# Shaping a minibinder for a TIGR00725 family protein

A tyrosine on one of the target's helices marks this site on a TIGR00725 family protein. Near it lie a tryptophan in a loop, a stretch of mostly nonpolar helix and a few charged side chains. The binder is a helical protein of 65 residues.

Target sequence: MGLKNKRRIAIFGAGICDDEIYQLAYEVGRLLAPKAIVYTGGLGGVMEAASKGALEAGGLTVGILPGNRAQDANPYVLVPIITSMGEARNMILVKTAEVAIAISGSYGTLSEIALALKAWKPVIGLKTWPNIEGVTYVDTPEEAVAQAFEALKVTKEQI

Starting binder: MLTREEFNKRMKEAAKRFVENGIDDAEQFNEVHELIKEYAKDPEESPQEIANFYIDFYEEVDKLQ

The two are predicted to dock like this:
């Protein structure tokens, strides 16, 4: 199956965003779809946009939901994971991801970045909180995707 | 208003409640989130300091498990 060769990439970002950020997240998801499974918290805003971009490009989308209802997922989550863990489900998202891309966001996004860095996961920042040690900052969706796969090449070559 | 000692104490107490309440802990995380917002005055000037507060919280959770 081709799915075992797809990489696991998480998208962090707020559940509400403006149209500009929505489009950036959409493009990241679209560009990731050929080579990655896209993981999010499954809700709106950035999470929805990235899921939409990936799904419309034929990719697999997973949502790690905080509540107990699959219908809480945005419409573009193909595989909803029902956790009832609230914000603690972010630990599942971070541990599952091989790389994370943080897009814009709020304090919740800061906590996801911090947890990913603590777990030694590469973090790519696009229009997000600046000047966090360990984050690789980029300016475009294309750069975000390129840097995500560059981080994965280093890990893969070490095996 | 909130001293470093009071902040640290409340963060450790929140980590204990996080561990004790199991996986349904959205209220515990929201408490931590609001506590960090109250203590840290300008996240735009020092997002690293804010990130470190979250890292330190999760390190305390790990110690308790």
């Amino acid at each position: 199956m081709g799915l075992k060769n797809k990489r696991r990439i998480a998208i962090f970002g707020a559940g509400i965003c403006d149209d500009e950020i929505y489009q950036l997240a959409y493009e990241v998801g679209r560009l990731l779809a050929p080579k990655a499974i896209v993981y999010t918290g499954g809700l709106g805003g950035v999470m929805e946009a990235a899921s939409k971009g990936a799904l419309e490009a034929g990719g697999l989308t997973v949502g790690i939901l905080p509540g107990n209802r699959a219908q809480d997922a945005n419409p573009y989550v193909l595989v909803p994971i029902i956790t009832s863990m609230g914000e603690a489900r972010n630990m599942i998202l971070v541990k599952t991801a091989e790389v994370a891309i943080a897009i814009s966001g709020s304090y919740g996004t800061l906590s996801e970045i911090a947890l990913a860095l603590k777990a030694w996961k590469p973090v790519i920042g696009l229009k997000t909180w600046p000047n966090i040690e360990g984050v690789t900052y980029v300016d475009t969706p294309e750069e975000a995707v390129a840097q995500a796969f560059e981080a994965l090449k280093v890990t893969k070559e070490q095996i | 208003m909130l001293t470093r000692e009071e902040f640290n104490k409340r963060m450790k107490e929140a980590a204990k409640r996080f561990v004790e309440n199991g996986i349904d802990d959205a209220e515990q995380f929201n408490e931590v989130h609001e506590l960090i917002k109250e203590y840290a005055k300008d996240p735009e000037e020092s997002p690293q300091e804010i990130a470190n507060f979250y890292i330190d919280f999760y390190e305390e959770v790990d110690k308790l498990q």

Nothing here was measured in a laboratory: all structures and binding effects are computational predictions.

In the starting model, binder H33, K37, P43, I50 and Y54 gather around that tyrosine, target Y107. The binder's third helix runs from target W129 and I132 past A114 to K118, which forms a salt bridge with binder D62. Binder F18, I23 and F29 meet the target around M85, E87 and A88.

Each mutant is built on the best design so far, called the parent sequence, and compared with it. All changes are in the binder.

## 1. K37T/P47M/A51M

This mutant ranks worse than the parent sequence. Originally, K37 in helix 2 lies against target Y107, while in helix 3 P47 meets W129, P130 and I132, and A51 also meets I132. The mutant cannot be placed reliably on the target. Two long methionines might crowd the loop around I132, but no single change can be blamed.

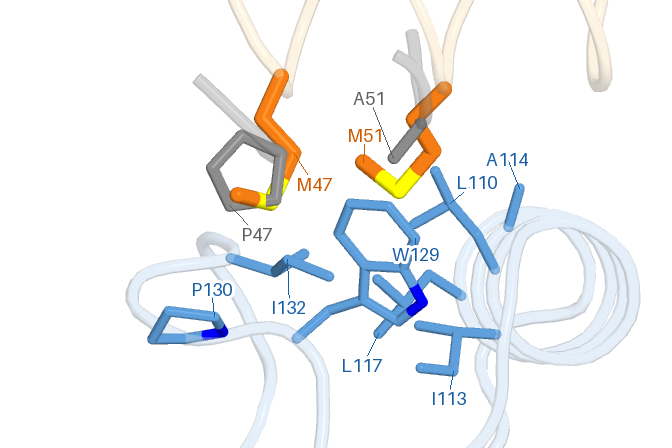
P47M and A51M near target W129, P130 and I132, with old side chains in gray, new ones in orange and target residues in blue. Here and below, any dashes link polar atoms that lie close in one sampled model; only those that persist from model to model count as bonds in the text.

## 2. D25T/F29G/I36S

Predicted binding is worse with these changes. Binder F29, in a loop, had rested against target E87 and S111; D25 only grazed M85, E87 and A88, and I36 grazed Y107. No dependable binding geometry emerges. Glycine removes an aromatic ring and loosens the backbone, a plausible cost, though the other changes may contribute.

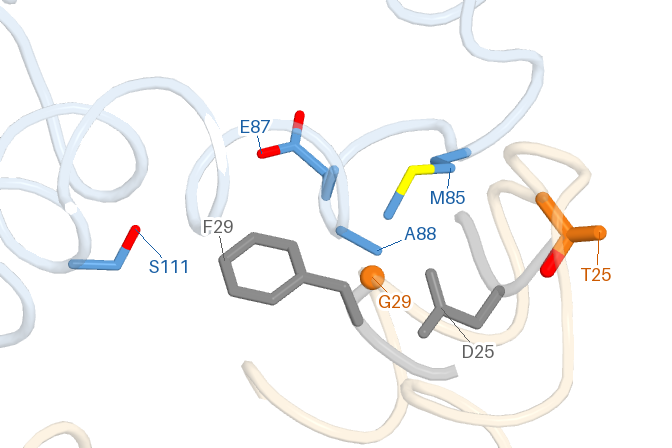
F29G and D25T beside target M85, E87, A88 and S111.

## 3. K37L

K37L alone ranks worse. Lysine can lay its flexible carbon chain against a ring like that of target Y107 while keeping its charged tip in water. Leucine is branched and wholly nonpolar, which may suit this spot less well, although the mutant's placement is too uncertain to confirm that.

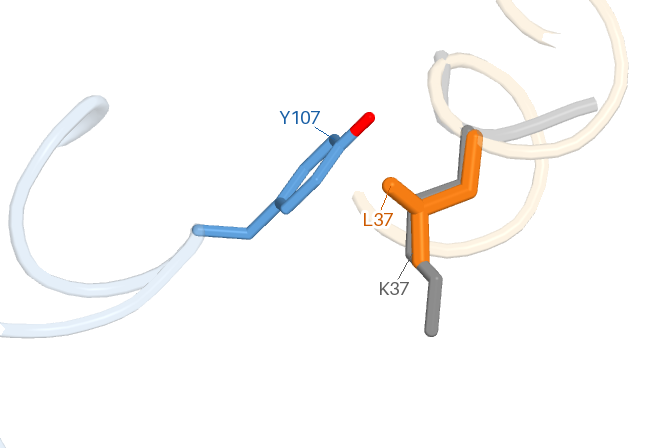
K37L laid onto the earlier design's pose, beside target Y107.

## 4. D25L

With leucine at loop position 25, the binder is predicted to bind worse. The aspartate made only glancing contact with target M85, E87 and A88, yet replacing it leaves no trustworthy model of the complex. Those light contacts do not explain the loss. The aspartate may support the loop's shape or complement the positive charge of target R89.

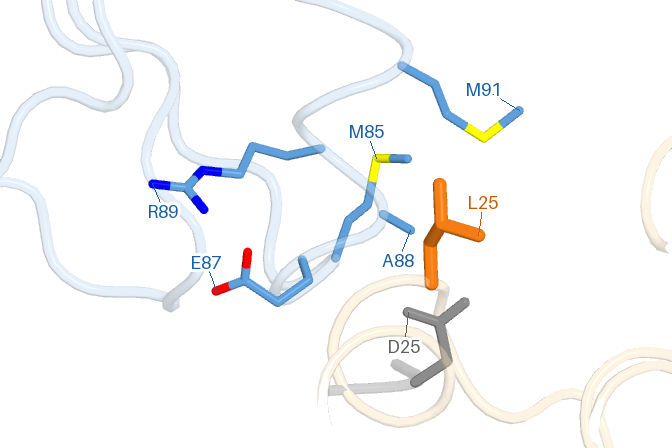
D25L laid onto the earlier design's pose, near target M85, E87, A88 and R89.

## 5. I23V

I23V ranks about the same, so the parent sequence stays. In the binder's loop, isoleucine sat against target M85, whereas the shorter valine just brushes S84 and M85. Binder Q48 also stops leaning on target E133. Close contact with M85 appears to be dispensable.

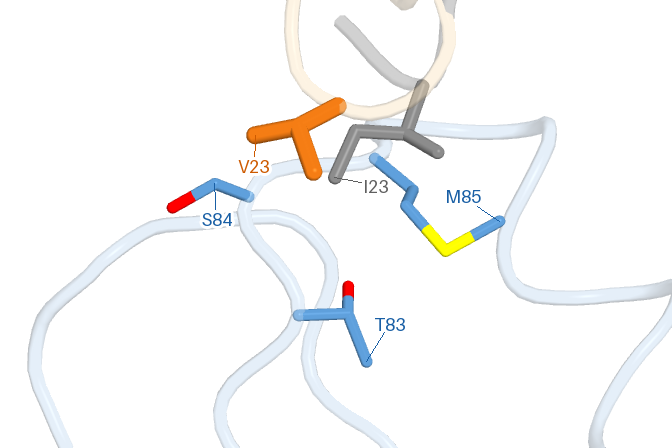
I23V next to target T83, S84 and M85.

## 6. K37E

Reversing the charge at position 37 gives a mutant that ranks worse. The lysine lay against target Y107, and with glutamate the binder finds no convincing position. A carboxylate may be a poor neighbor for the electron-rich ring, but there are no reliable new contacts to check this against.

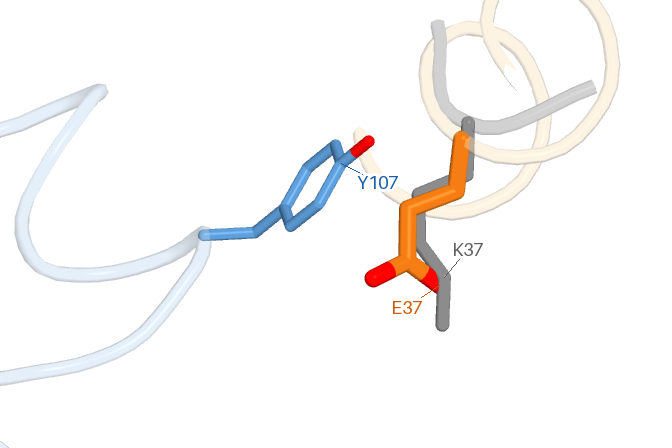
K37E laid onto the earlier design's pose, with target Y107.

## 7. F18I/A51D/Y54Q

This combination is predicted to bind worse. Binder F18 in helix 1 had covered target A88, A51 had touched I132, and Y54 had lain against Y107 and S111. How the mutant would sit is unresolved. It gives up two aromatic rings and points a charge toward a nonpolar patch, and any of these could be costly.

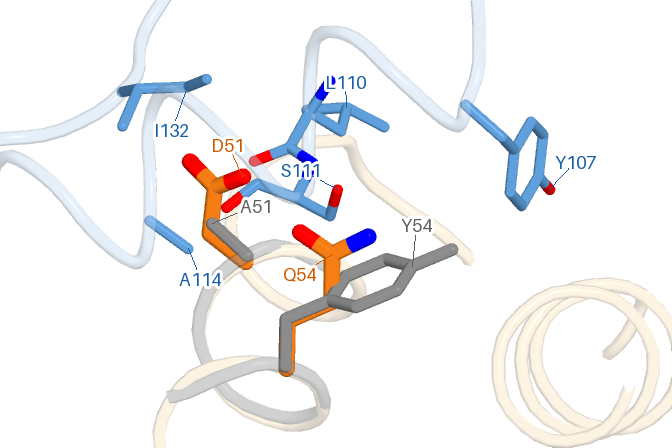
Y54Q and A51D laid onto the earlier design's pose, near target Y107, L110, S111, A114 and I132.

## 8. F29Q/K37E/P43F

The mutant ranks below the parent sequence. Binder F29 had met target E87 and S111, K37 had met Y107, and the loop residue P43 had met both Y107 and W129. The new complex cannot be modelled with confidence. Since K37E is unfavorable on its own, the result says little about the other two changes.

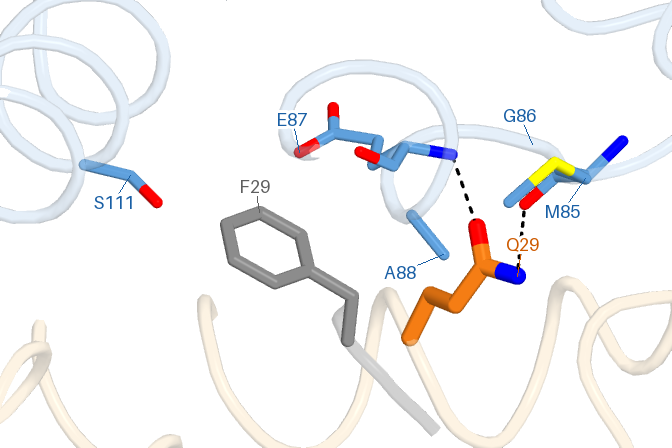
F29Q beside target G86, E87, A88 and S111.

## 9. K37S

Predicted binding is essentially unchanged by K37S, and the change is not kept. Serine still touches target Y107. Elsewhere, binder A26 gains contact with target M85, and F29 with A88 and L115, while F18 leaves A88 and P47 leaves P130.

Position 37 therefore seems to need neither a positive charge nor a long side chain. A small polar group is tolerated where leucine and glutamate are not.

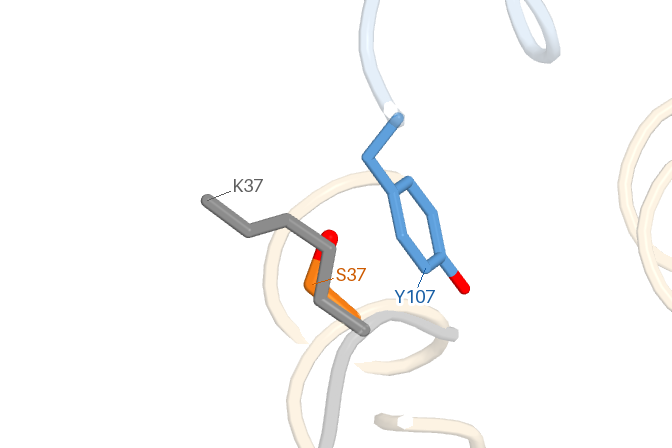
K37S beside target Y107, with the old binder laid onto the new pose.

## 10. A26S

A26S ranks better and becomes the parent sequence. Alanine at this loop position lightly touched target G86, and serine lightly touches both G86 and E87. A hydroxyl may suit the polar surroundings of exposed backbone and a glutamate. The serine shows no hydrogen bond to the target, however, so its contacts do not fully account for the gain.

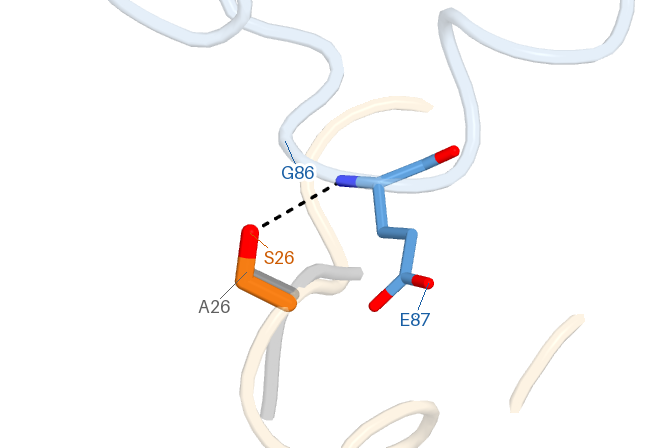
A26S next to target G86 and E87.

## 11. Y54F

Removing the hydroxyl from Y54, in helix 3, makes the design rank worse. Tyrosine contacted target Y107, L110 and S111, while phenylalanine keeps Y107 and S111 but lets go of L110. Binder F29 also loses target S111, A51 loses I132, and H33 loses a hydrogen bond to E87. Such scattered losses suggest that, in this parent sequence, the change disturbs how the whole binder sits.

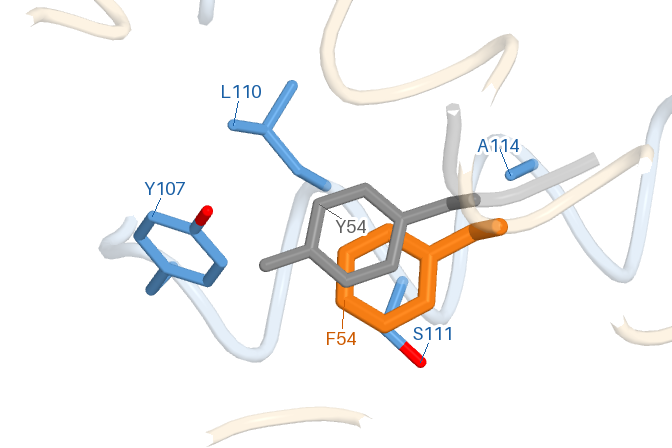
Y54F among target Y107, L110, S111 and A114.

## 12. P47A

P47A ranks level with the parent sequence and is set aside. Alanine touches target W129, P130 and I132, just as proline did. A small nonpolar side chain seems sufficient here near the start of helix 3, even without proline's rigid ring.

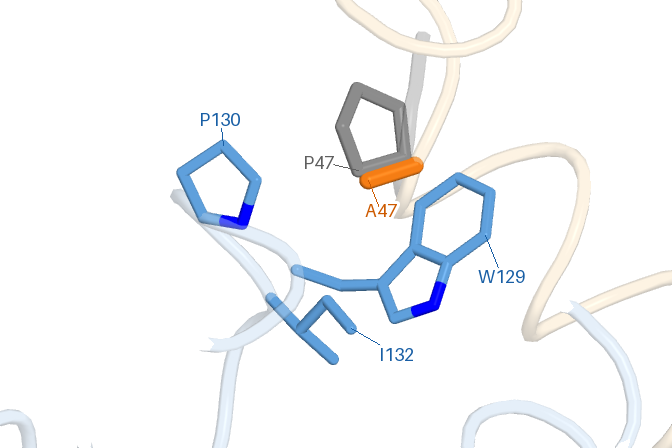
P47A against target W129, P130 and I132.

## 13. I50A/A51L/Y54F

This mutant is predicted to bind far better, and all three changes pass into the parent sequence. Binder A51 reached only target I132. Leucine there contacts L110, I113, A114, L117 and I132, filling a hydrophobic pocket between the target's helix and loop.

Its neighbor in helix 3 withdraws: I50 had pressed against target Y107, L110 and W129, but alanine only skims L110. F54 holds Y107, L110 and S111, as the tyrosine did. Elsewhere, binder N30 gains a hydrogen bond to target E87 and Y58 gains contact with S111, while I23 leaves M85 and F29 leaves E87 and S111.

Burying the leucine is a likely source of the gain, and the smaller residue at 50 may let the helix settle differently, but neither change is tested alone. Y54F, unfavorable by itself, now belongs to a much higher-ranked design, so a change has to be judged along with its neighbors.

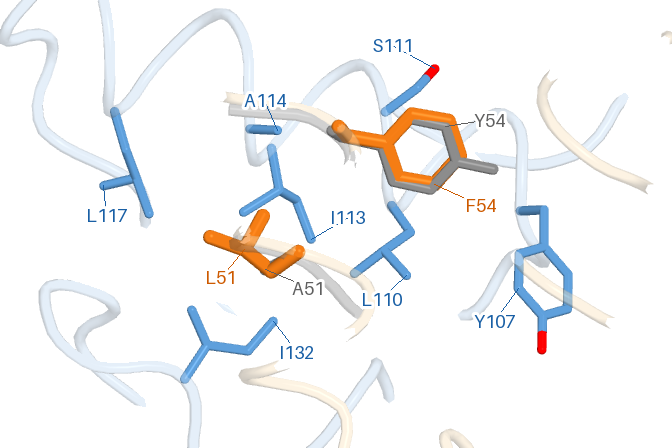
Y54F and A51L among target Y107, L110, S111, I113, A114, L117 and I132.

## 14. L2E/K37E/P47A

These changes rank far worse than the updated parent sequence. Binder L2 had no lasting contact with the target, K37 lay against Y107, and P47 met W129, P130 and I132. The mutant has no well-defined binding position. Earlier, K37E alone was unfavorable and P47A alone was neutral, which makes the glutamate at 37 a suspect without clearing the others.

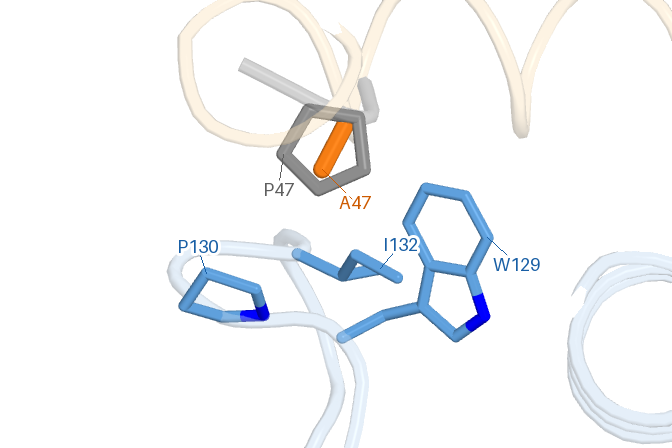
P47A near target W129, P130 and I132.

## 15. K37E/P47A/D62E

Predicted binding is far worse for this mutant. Most local contacts survive: E37 touches target Y107, A47 keeps W129 and I132 though not P130, and E62 preserves the salt bridge to K118. Farther away, binder N30 and H33 both lose their hydrogen bonds to target E87, while I23 returns to M85 and F29 to E87. The lost bonds may matter more than the regained contacts, though which change causes the shift is unclear.

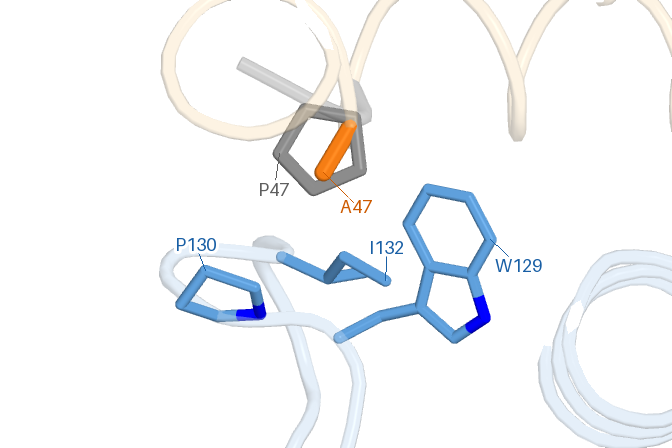
P47A shown with target W129, P130 and I132.

## 16. P43A

On its own, P43A ranks far worse. Proline in the loop before helix 3 rested against target Y107, and alanine has no persistent target contact. Again, binder N30 and H33 lose their hydrogen bonds to target E87 as I23 regains M85 and F29 regains E87. Proline probably both presents a surface to the tyrosine and stiffens the loop, helping to align distant parts of the interface.

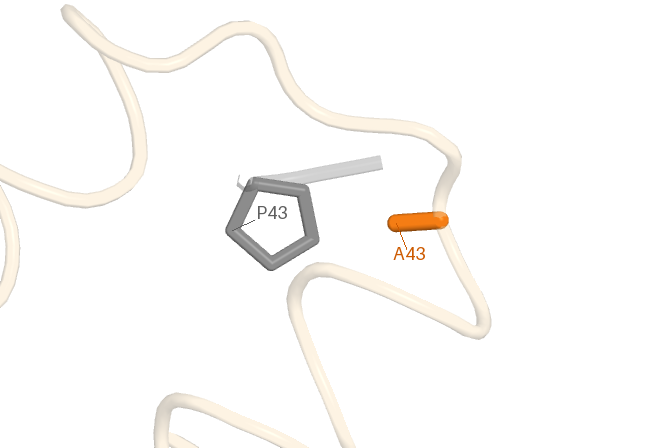
P43A with the old binder laid onto the new pose, where no target residue is close enough to be drawn.

## 17. N8D/K37E/K41E

The binder is predicted to bind far worse with these acidic changes. Positions 8 and 41 make no steady target contact before or after, and E37 still touches target Y107. Binder N30 loses its hydrogen bond to target E87 and Y58 loses S111, while I23 regains M85 and F29 regains E87 and S111. The added negative charge may be unwelcome near an acidic residue such as E87, but the individual effects cannot be separated.

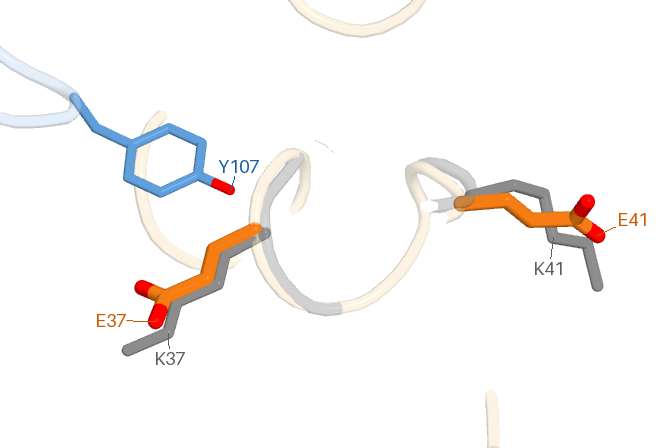
K37E and K41E, with target Y107.

## What the target wants

The best design overall is mutant 13, which carries A26S/I50A/A51L/Y54F. It ranks far better than the starting binder, and its interface is predicted with confidence.

Final binder: MLTREEFNKRMKEAAKRFVENGIDDSEQFNEVHELIKEYAKDPEESPQEALNFFIDFYEEVDKLQ

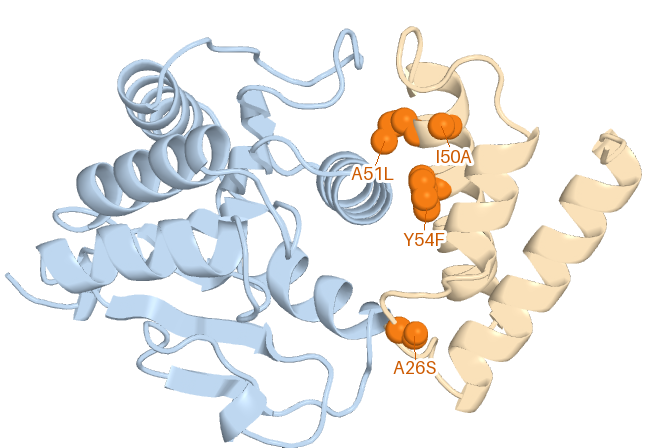
The whole final complex, with the target in pale blue, the binder in pale orange and side chains that differ from the start as orange spheres.

The predictions favor a hydrophobic center on binder helix 3. Leucine at 51 fills the pocket of target L110, I113, A114, L117 and I132, with a small alanine beside it at 50. An aromatic ring at 54 meets target Y107, L110 and S111, and phenylalanine is favored only as part of that trio. Binder I55 covers target A114 and Y58 spans M91, S111, L115 and K118, while proline or alanine at 47 suits the W129 loop.

Around target Y107, the models favor proline at binder position 43 and lysine at 37, where serine was also tolerated in the starting design.

Polar partners complete the modelled interface. Target E87 hydrogen-bonds with binder N30, H33 and the backbone of I23, and serine is preferred to alanine nearby at 26. Binder D25 and D62 form salt bridges with target R89 and K118 respectively, and Q48 bonds to the backbone of E133.

The predictions argue against leucine or glutamate at 37, leucine at 25, alanine at 43, and Y54F without its accompanying changes. They also warn against changes that cost the hydrogen bonds to target E87, even when the altered residue lies well away from it.